Designing a nanobody against a muconolactone isomerase domain

The target is a muconolactone isomerase domain-containing protein from Corynebacterium, possibly a single domain of it.

Target sequence: MSNPYLVIIRATTPDDMDPEVRADLLQRTRDMLPAGFYQVVGQRSVAGILETEDIDAWVAQLPLAPWAEVEVTALRQR

Starting nanobody: QVQLVESGGGLVQTGDSLRLSCAASGRTSSLEVMGWFRQAPGKERELVAAIFIGFDTTYYADFAKGRFTISRDNAKNMLYLRMSSLKPEDTAVYYCAAARDPGNFARARSYDYWGQGTQVTVSS

Numbering runs sequentially along each chain, without an antibody scheme. The target's site spans a helical stretch around R22 and R30, strand residues including I9 and V46, and loops around D15 and from Q39 to R44. All structures here are modeled, so read every effect on binding as a prediction, not a measurement.

Each round changes the nanobody and compares it with the current lead, initially the starting design.

Round 1. What does I53L do in CDR2, where isoleucine packs against target R44? Result: The calculation favors it, and it becomes the current lead. L53 gives up that packing but hydrogen-bonds through its backbone to target R22, while nanobody N74 gains a bond to the backbone of target M17. The different branching may let the loop settle differently.

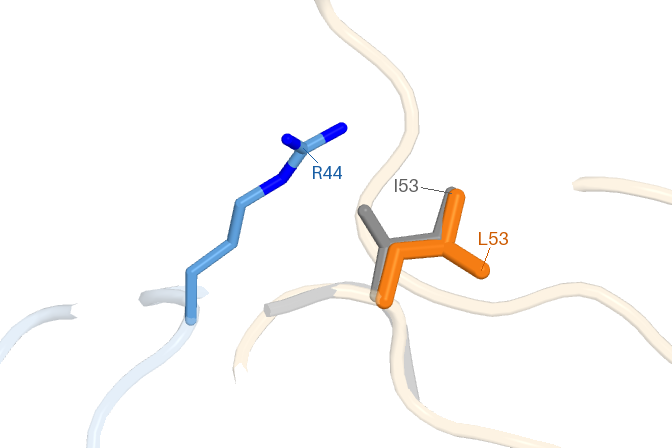
I53L beside target R44, with the old side chain gray, the new one orange and target residues blue. The close-ups each come from a single predicted structure, whose polar contacts are dashed; the discussion ignores those that don't recur across predictions.

Round 2. How does F52L fare in CDR2, where the ring rests on target Q39 and V41? Result: It is disfavored. Leucine keeps Q39 but loses V41, and nanobody T57 loses its hold on Q39. Despite new contacts elsewhere, the smaller side chain probably covers this patch less well.

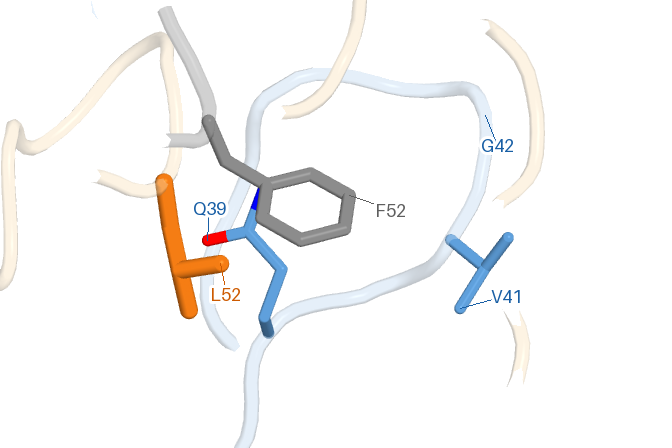
F52L with target Q39, V41 and G42.

Round 3. What follows from P102S and G103A in CDR3, where both residues graze target V41 and the proline also grazes G42? Result: The pair is strongly disfavored. The model finds no reliable binding arrangement. Proline and glycine may set the loop's shape, but their effects cannot be separated here.

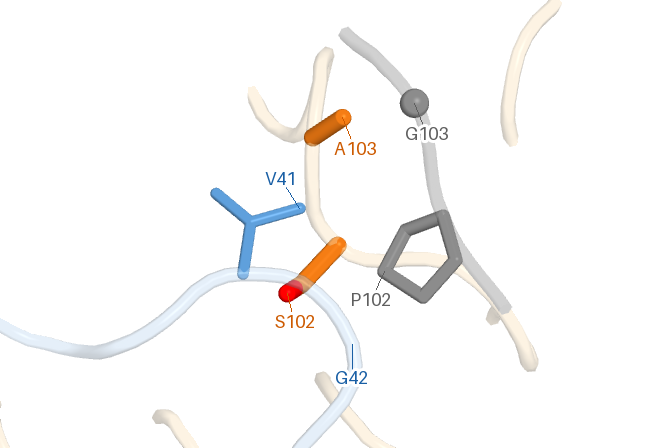
P102S and G103A with target V41 and G42.

Round 4. What about P102V alone, at that light contact with target V41 and G42? Result: The calculation strongly disfavors it. Again, no convincing complex emerges. Valine is similarly small and nonpolar, so proline's restraint on the backbone may be what counts.

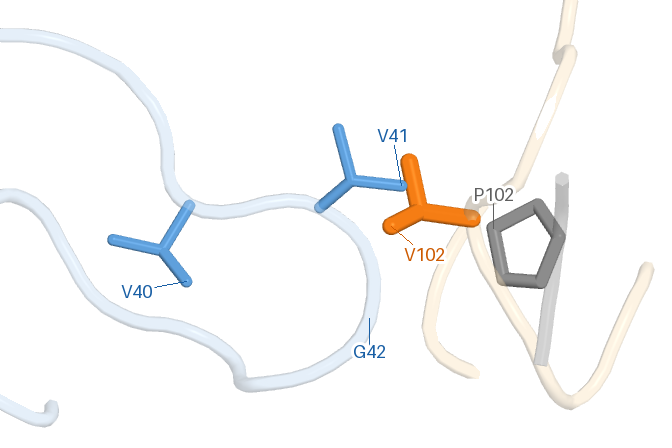
P102V laid onto the earlier pose, with target V40, V41 and G42.

Round 5. How do F55W and F105L fare together? In CDR2, F55 packs on target I9, A11, S45, V46 and L64, with a backbone hydrogen bond to R30; in CDR3, F105 has no lasting contact. Result: The pair is favored, and both changes enter the current lead. W55 keeps those contacts, adds packing on target L26, T29, R30 and L33, and hydrogen-bonds to the backbones of I9 and R44. L105 stays clear. The larger ring plausibly fills a mostly nonpolar pocket better, though neither change is tested alone.

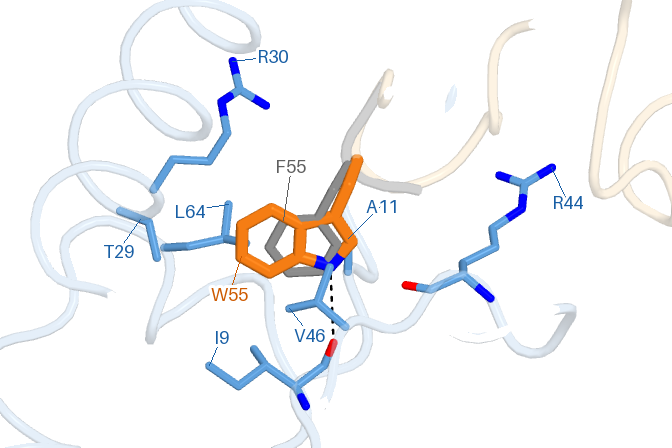
F55W with target I9, A11, T29, R30, R44, V46 and L64.

Round 6. What happens with W55H, where tryptophan spans the pocket lined by target I9, L33, V46 and L64? Result: This change is heavily disfavored. The nanobody cannot be placed with confidence. Histidine is probably too small and polar for a pocket that accepts phenylalanine or tryptophan.

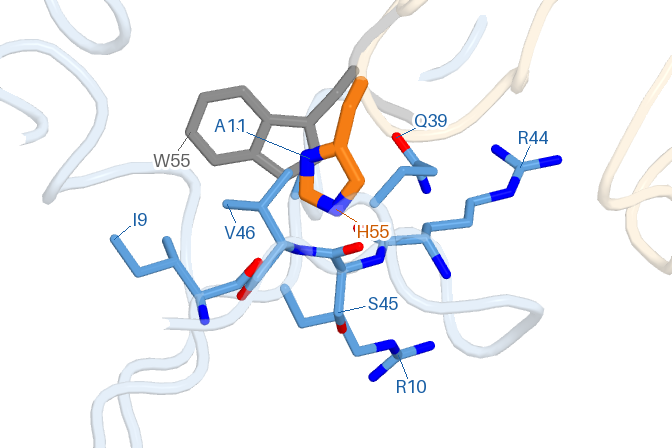
W55H laid onto the earlier pose, with target I9, A11, R44 and V46.

Round 7. What is the effect of S29D in CDR1, where serine brushes target D15 and R44? Result: The calculation disfavors it. Aspartate only brushes R44, forming no salt bridge, and contacts shift around nanobody N74 and A75. A negative charge near target D15 may be unwelcome.

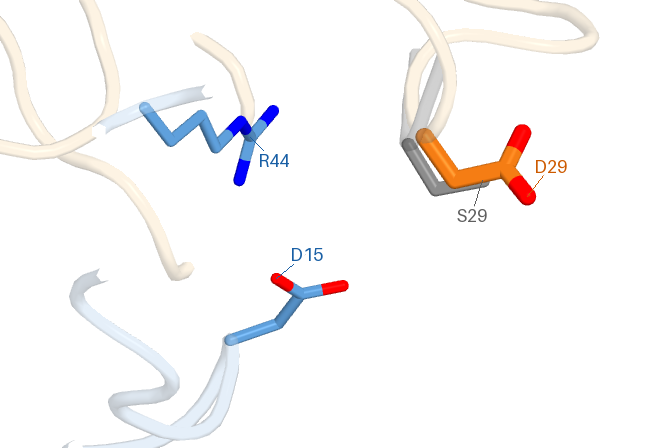
S29D with target D15 and R44.

Round 8. How do F52Y and G54F perform in CDR2, where F52 packs on target Q39 and G54's backbone bonds to target R22? Result: Together they are disfavored. Y52 keeps Q39, while F54 packs on target L26 and R44 and its backbone bonds to R30 instead. New salt bridges form, but nanobody L31 and W55 lose hydrogen bonds to target R44 and I9, respectively. Crowding at 54 is possible, though either change could be responsible.

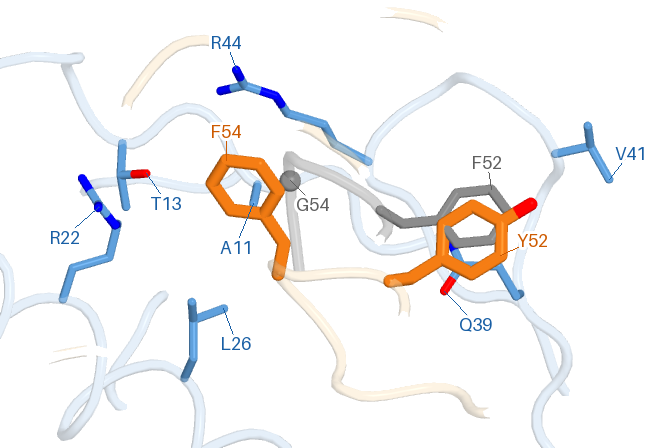
F52Y and G54F with target R22, L26, Q39, V41 and R44.

Round 9. What does E32T do in CDR1, where glutamate packs on target G42 and hydrogen-bonds to the backbones of Q43 and R44? Result: Threonine is favored and joins the current lead. It trades those bonds for packing on G42 and Q43. Nanobody T28 gains a backbone bond to target R44 and L53 packs on it, although W55 loses its bond there. A compact, neutral side chain may sit better against this loop.

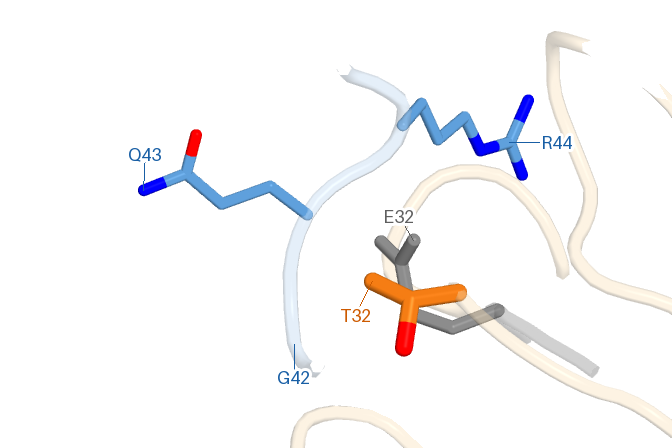
E32T with target G42, Q43 and R44.

Round 10. And T32D, replacing the threonine that lies against target G42 and Q43? Result: Aspartate is disfavored. It hydrogen-bonds to the backbones of target G42 and R44, but the Q43 packing and nanobody T28's bond to R44 disappear. Both acids trail threonine, suggesting that such bonds do not repay partly burying a charge.

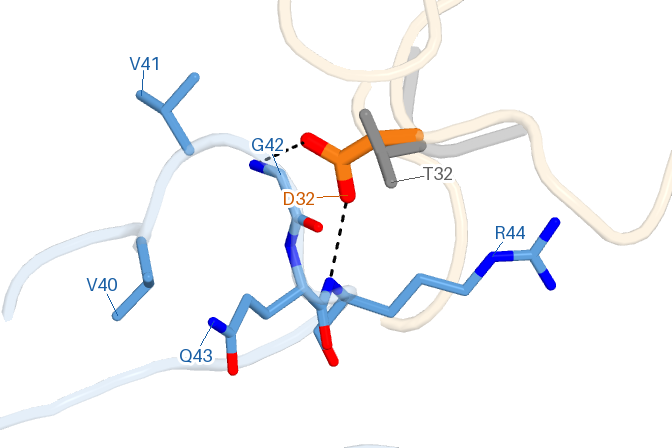
T32D with target G42, Q43 and R44.

Round 11. What comes of D56G in CDR2, where aspartate forms a salt bridge with target R22? Result: The calculation disfavors the change. Glycine makes no persistent contact, and nanobody N74 loses its bonds to the backbones of target D15 and M17. The missing charge pair is the likeliest cause.

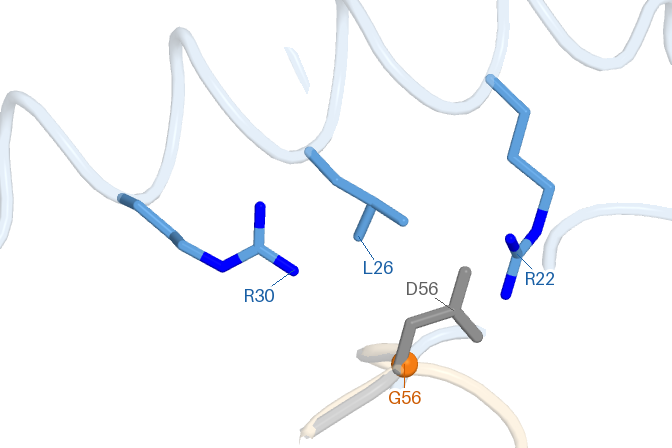
D56G with target R22, L26 and R30.

Round 12. How does S29A fare, given that serine's backbone now bonds to target R44? Result: It is neither favored nor disfavored, so the current lead keeps serine. Alanine retains the bond, suggesting the hydroxyl is dispensable. Nanobody N74 loses its bonds here too, so they may matter little.

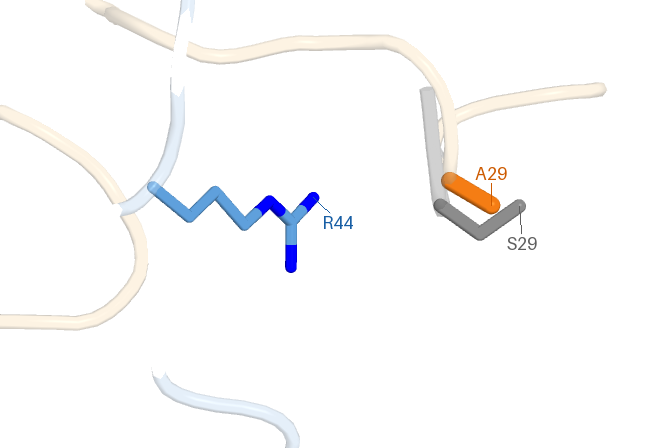
S29A with target R44.

Round 13. What happens when S29L and G54D are combined, at positions whose backbones bond to target R44 and R22, respectively? Result: The combination is strongly disfavored. The nanobody shifts: L29 packs on target D15 and R22, and D54 forms salt bridges with R22 and R44. Nanobody T28 and L31 lose their backbone bonds to R44, which may outweigh the gains. This round cannot divide the blame.

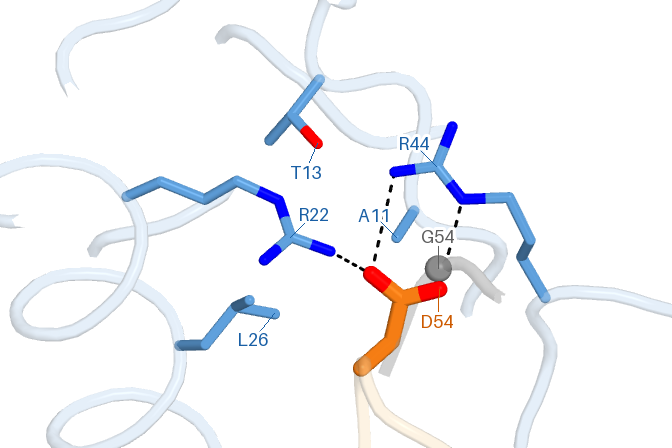
G54D with target A11, T13, R22, L26 and R44.

Round 14. What does L31K do in CDR1, where leucine's backbone bonds to target R44? Result: Lysine is heavily disfavored. No dependable complex is predicted. A positive charge near R44 may be repelled, or leucine may support the loop's shape.

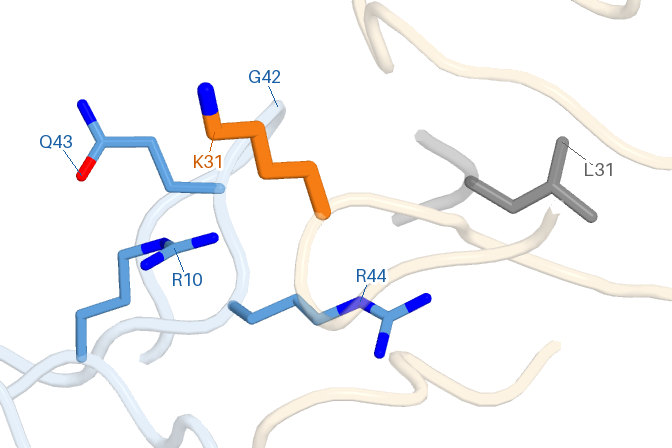
L31K laid onto the earlier pose, with target R10, G42, Q43 and R44.

Round 15. How does G54R fare, where glycine's backbone bonds to target R22? Result: The calculation strongly disfavors it. The model settles on no trustworthy arrangement. Arginine probably brings too much bulk, along with a like charge, between target R22 and R44.

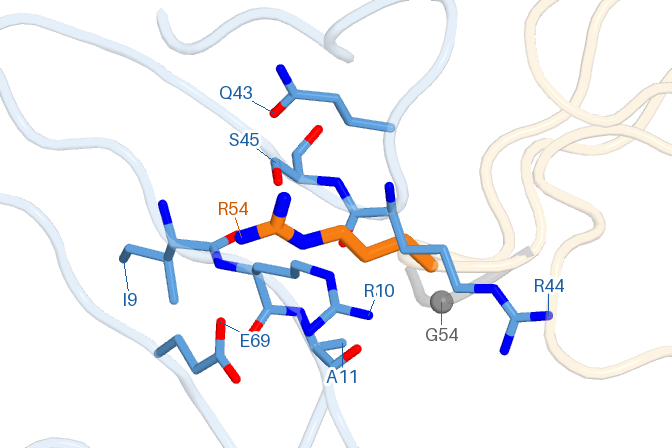
G54R laid onto the earlier pose, with target I9, A11, Q43 and R44.

Round 16. What about G54D alone, at the same backbone contact with target R22? Result: It is strongly disfavored, even without S29L. D54 forms salt bridges with target R22 and R44, but nanobody D56 loses its own to R22, and W55 loses its bonds to target I9 and R30. With both charges faring poorly, the loop seems to need glycine's small size or flexibility.

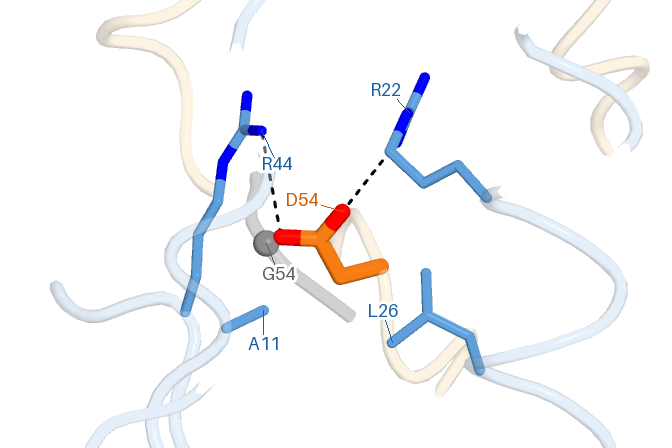
G54D with target A11, R22, L26 and R44.

Round 17. What follows from S29D with L31A, at CDR1 positions whose backbones both bond to target R44? Result: The pair is disfavored. Both bonds survive, and N74's bonds are lost just as with S29A, so the contacts offer little explanation. S29D was already disfavored alone, leaving the effect of L31A uncertain.

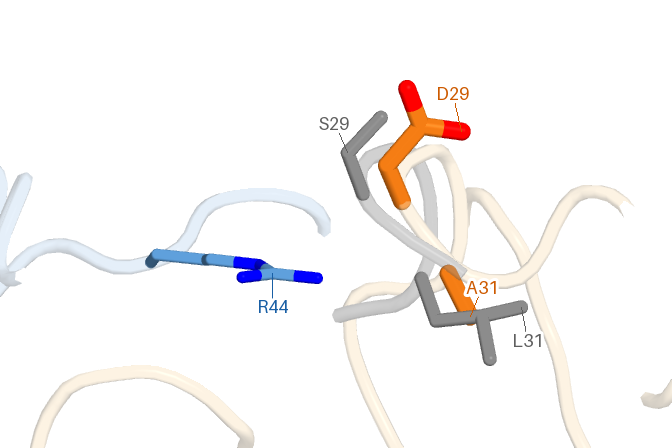
S29D and L31A with target R44.

Round 18. What is the effect of D101L in CDR3, where aspartate only skims target G42? Result: Leucine is strongly disfavored by the calculation. No credible placement is found. So light a contact does not explain this; aspartate may help organize the loop.

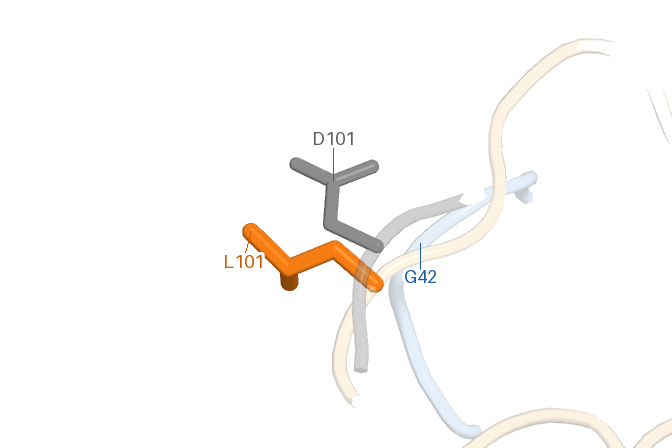
D101L laid onto the earlier pose, with target G42.

The best design comes from round 9 and carries E32T, I53L, F55W and F105L. The calculation strongly favors it over the start, with moderate confidence in its interface.

Final nanobody: QVQLVESGGGLVQTGDSLRLSCAASGRTSSLTVMGWFRQAPGKERELVAAIFLGWDTTYYADFAKGRFTISRDNAKNMLYLRMSSLKPEDTAVYYCAAARDPGNLARARSYDYWGQGTQVTVSS

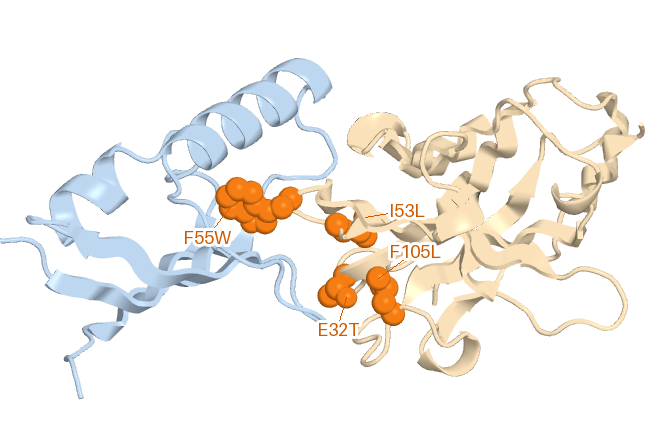
The final complex, with the target pale blue, the nanobody pale orange and side chains that differ from the start as orange spheres.

What does this target want? The predictions favor a large aromatic at nanobody position 55, with tryptophan in the best design, filling the pocket around target I9, L33, V46 and L64. Around it they favor phenylalanine at 52 against target Q39 and V41, leucine at 53, glycine at 54, and aspartate at 56 paired with target R22. In CDR1, they favor backbone bonds to target R44, serine or alanine at 29, leucine at 31, and compact, neutral threonine at 32 against target G42 and Q43.

They disfavor acids at nanobody positions 29 and 32, lysine at 31, either charge at 54 and histidine at 55, even where a change adds salt bridges. They also favor keeping D101 and P102 in CDR3, however lightly these touch the target.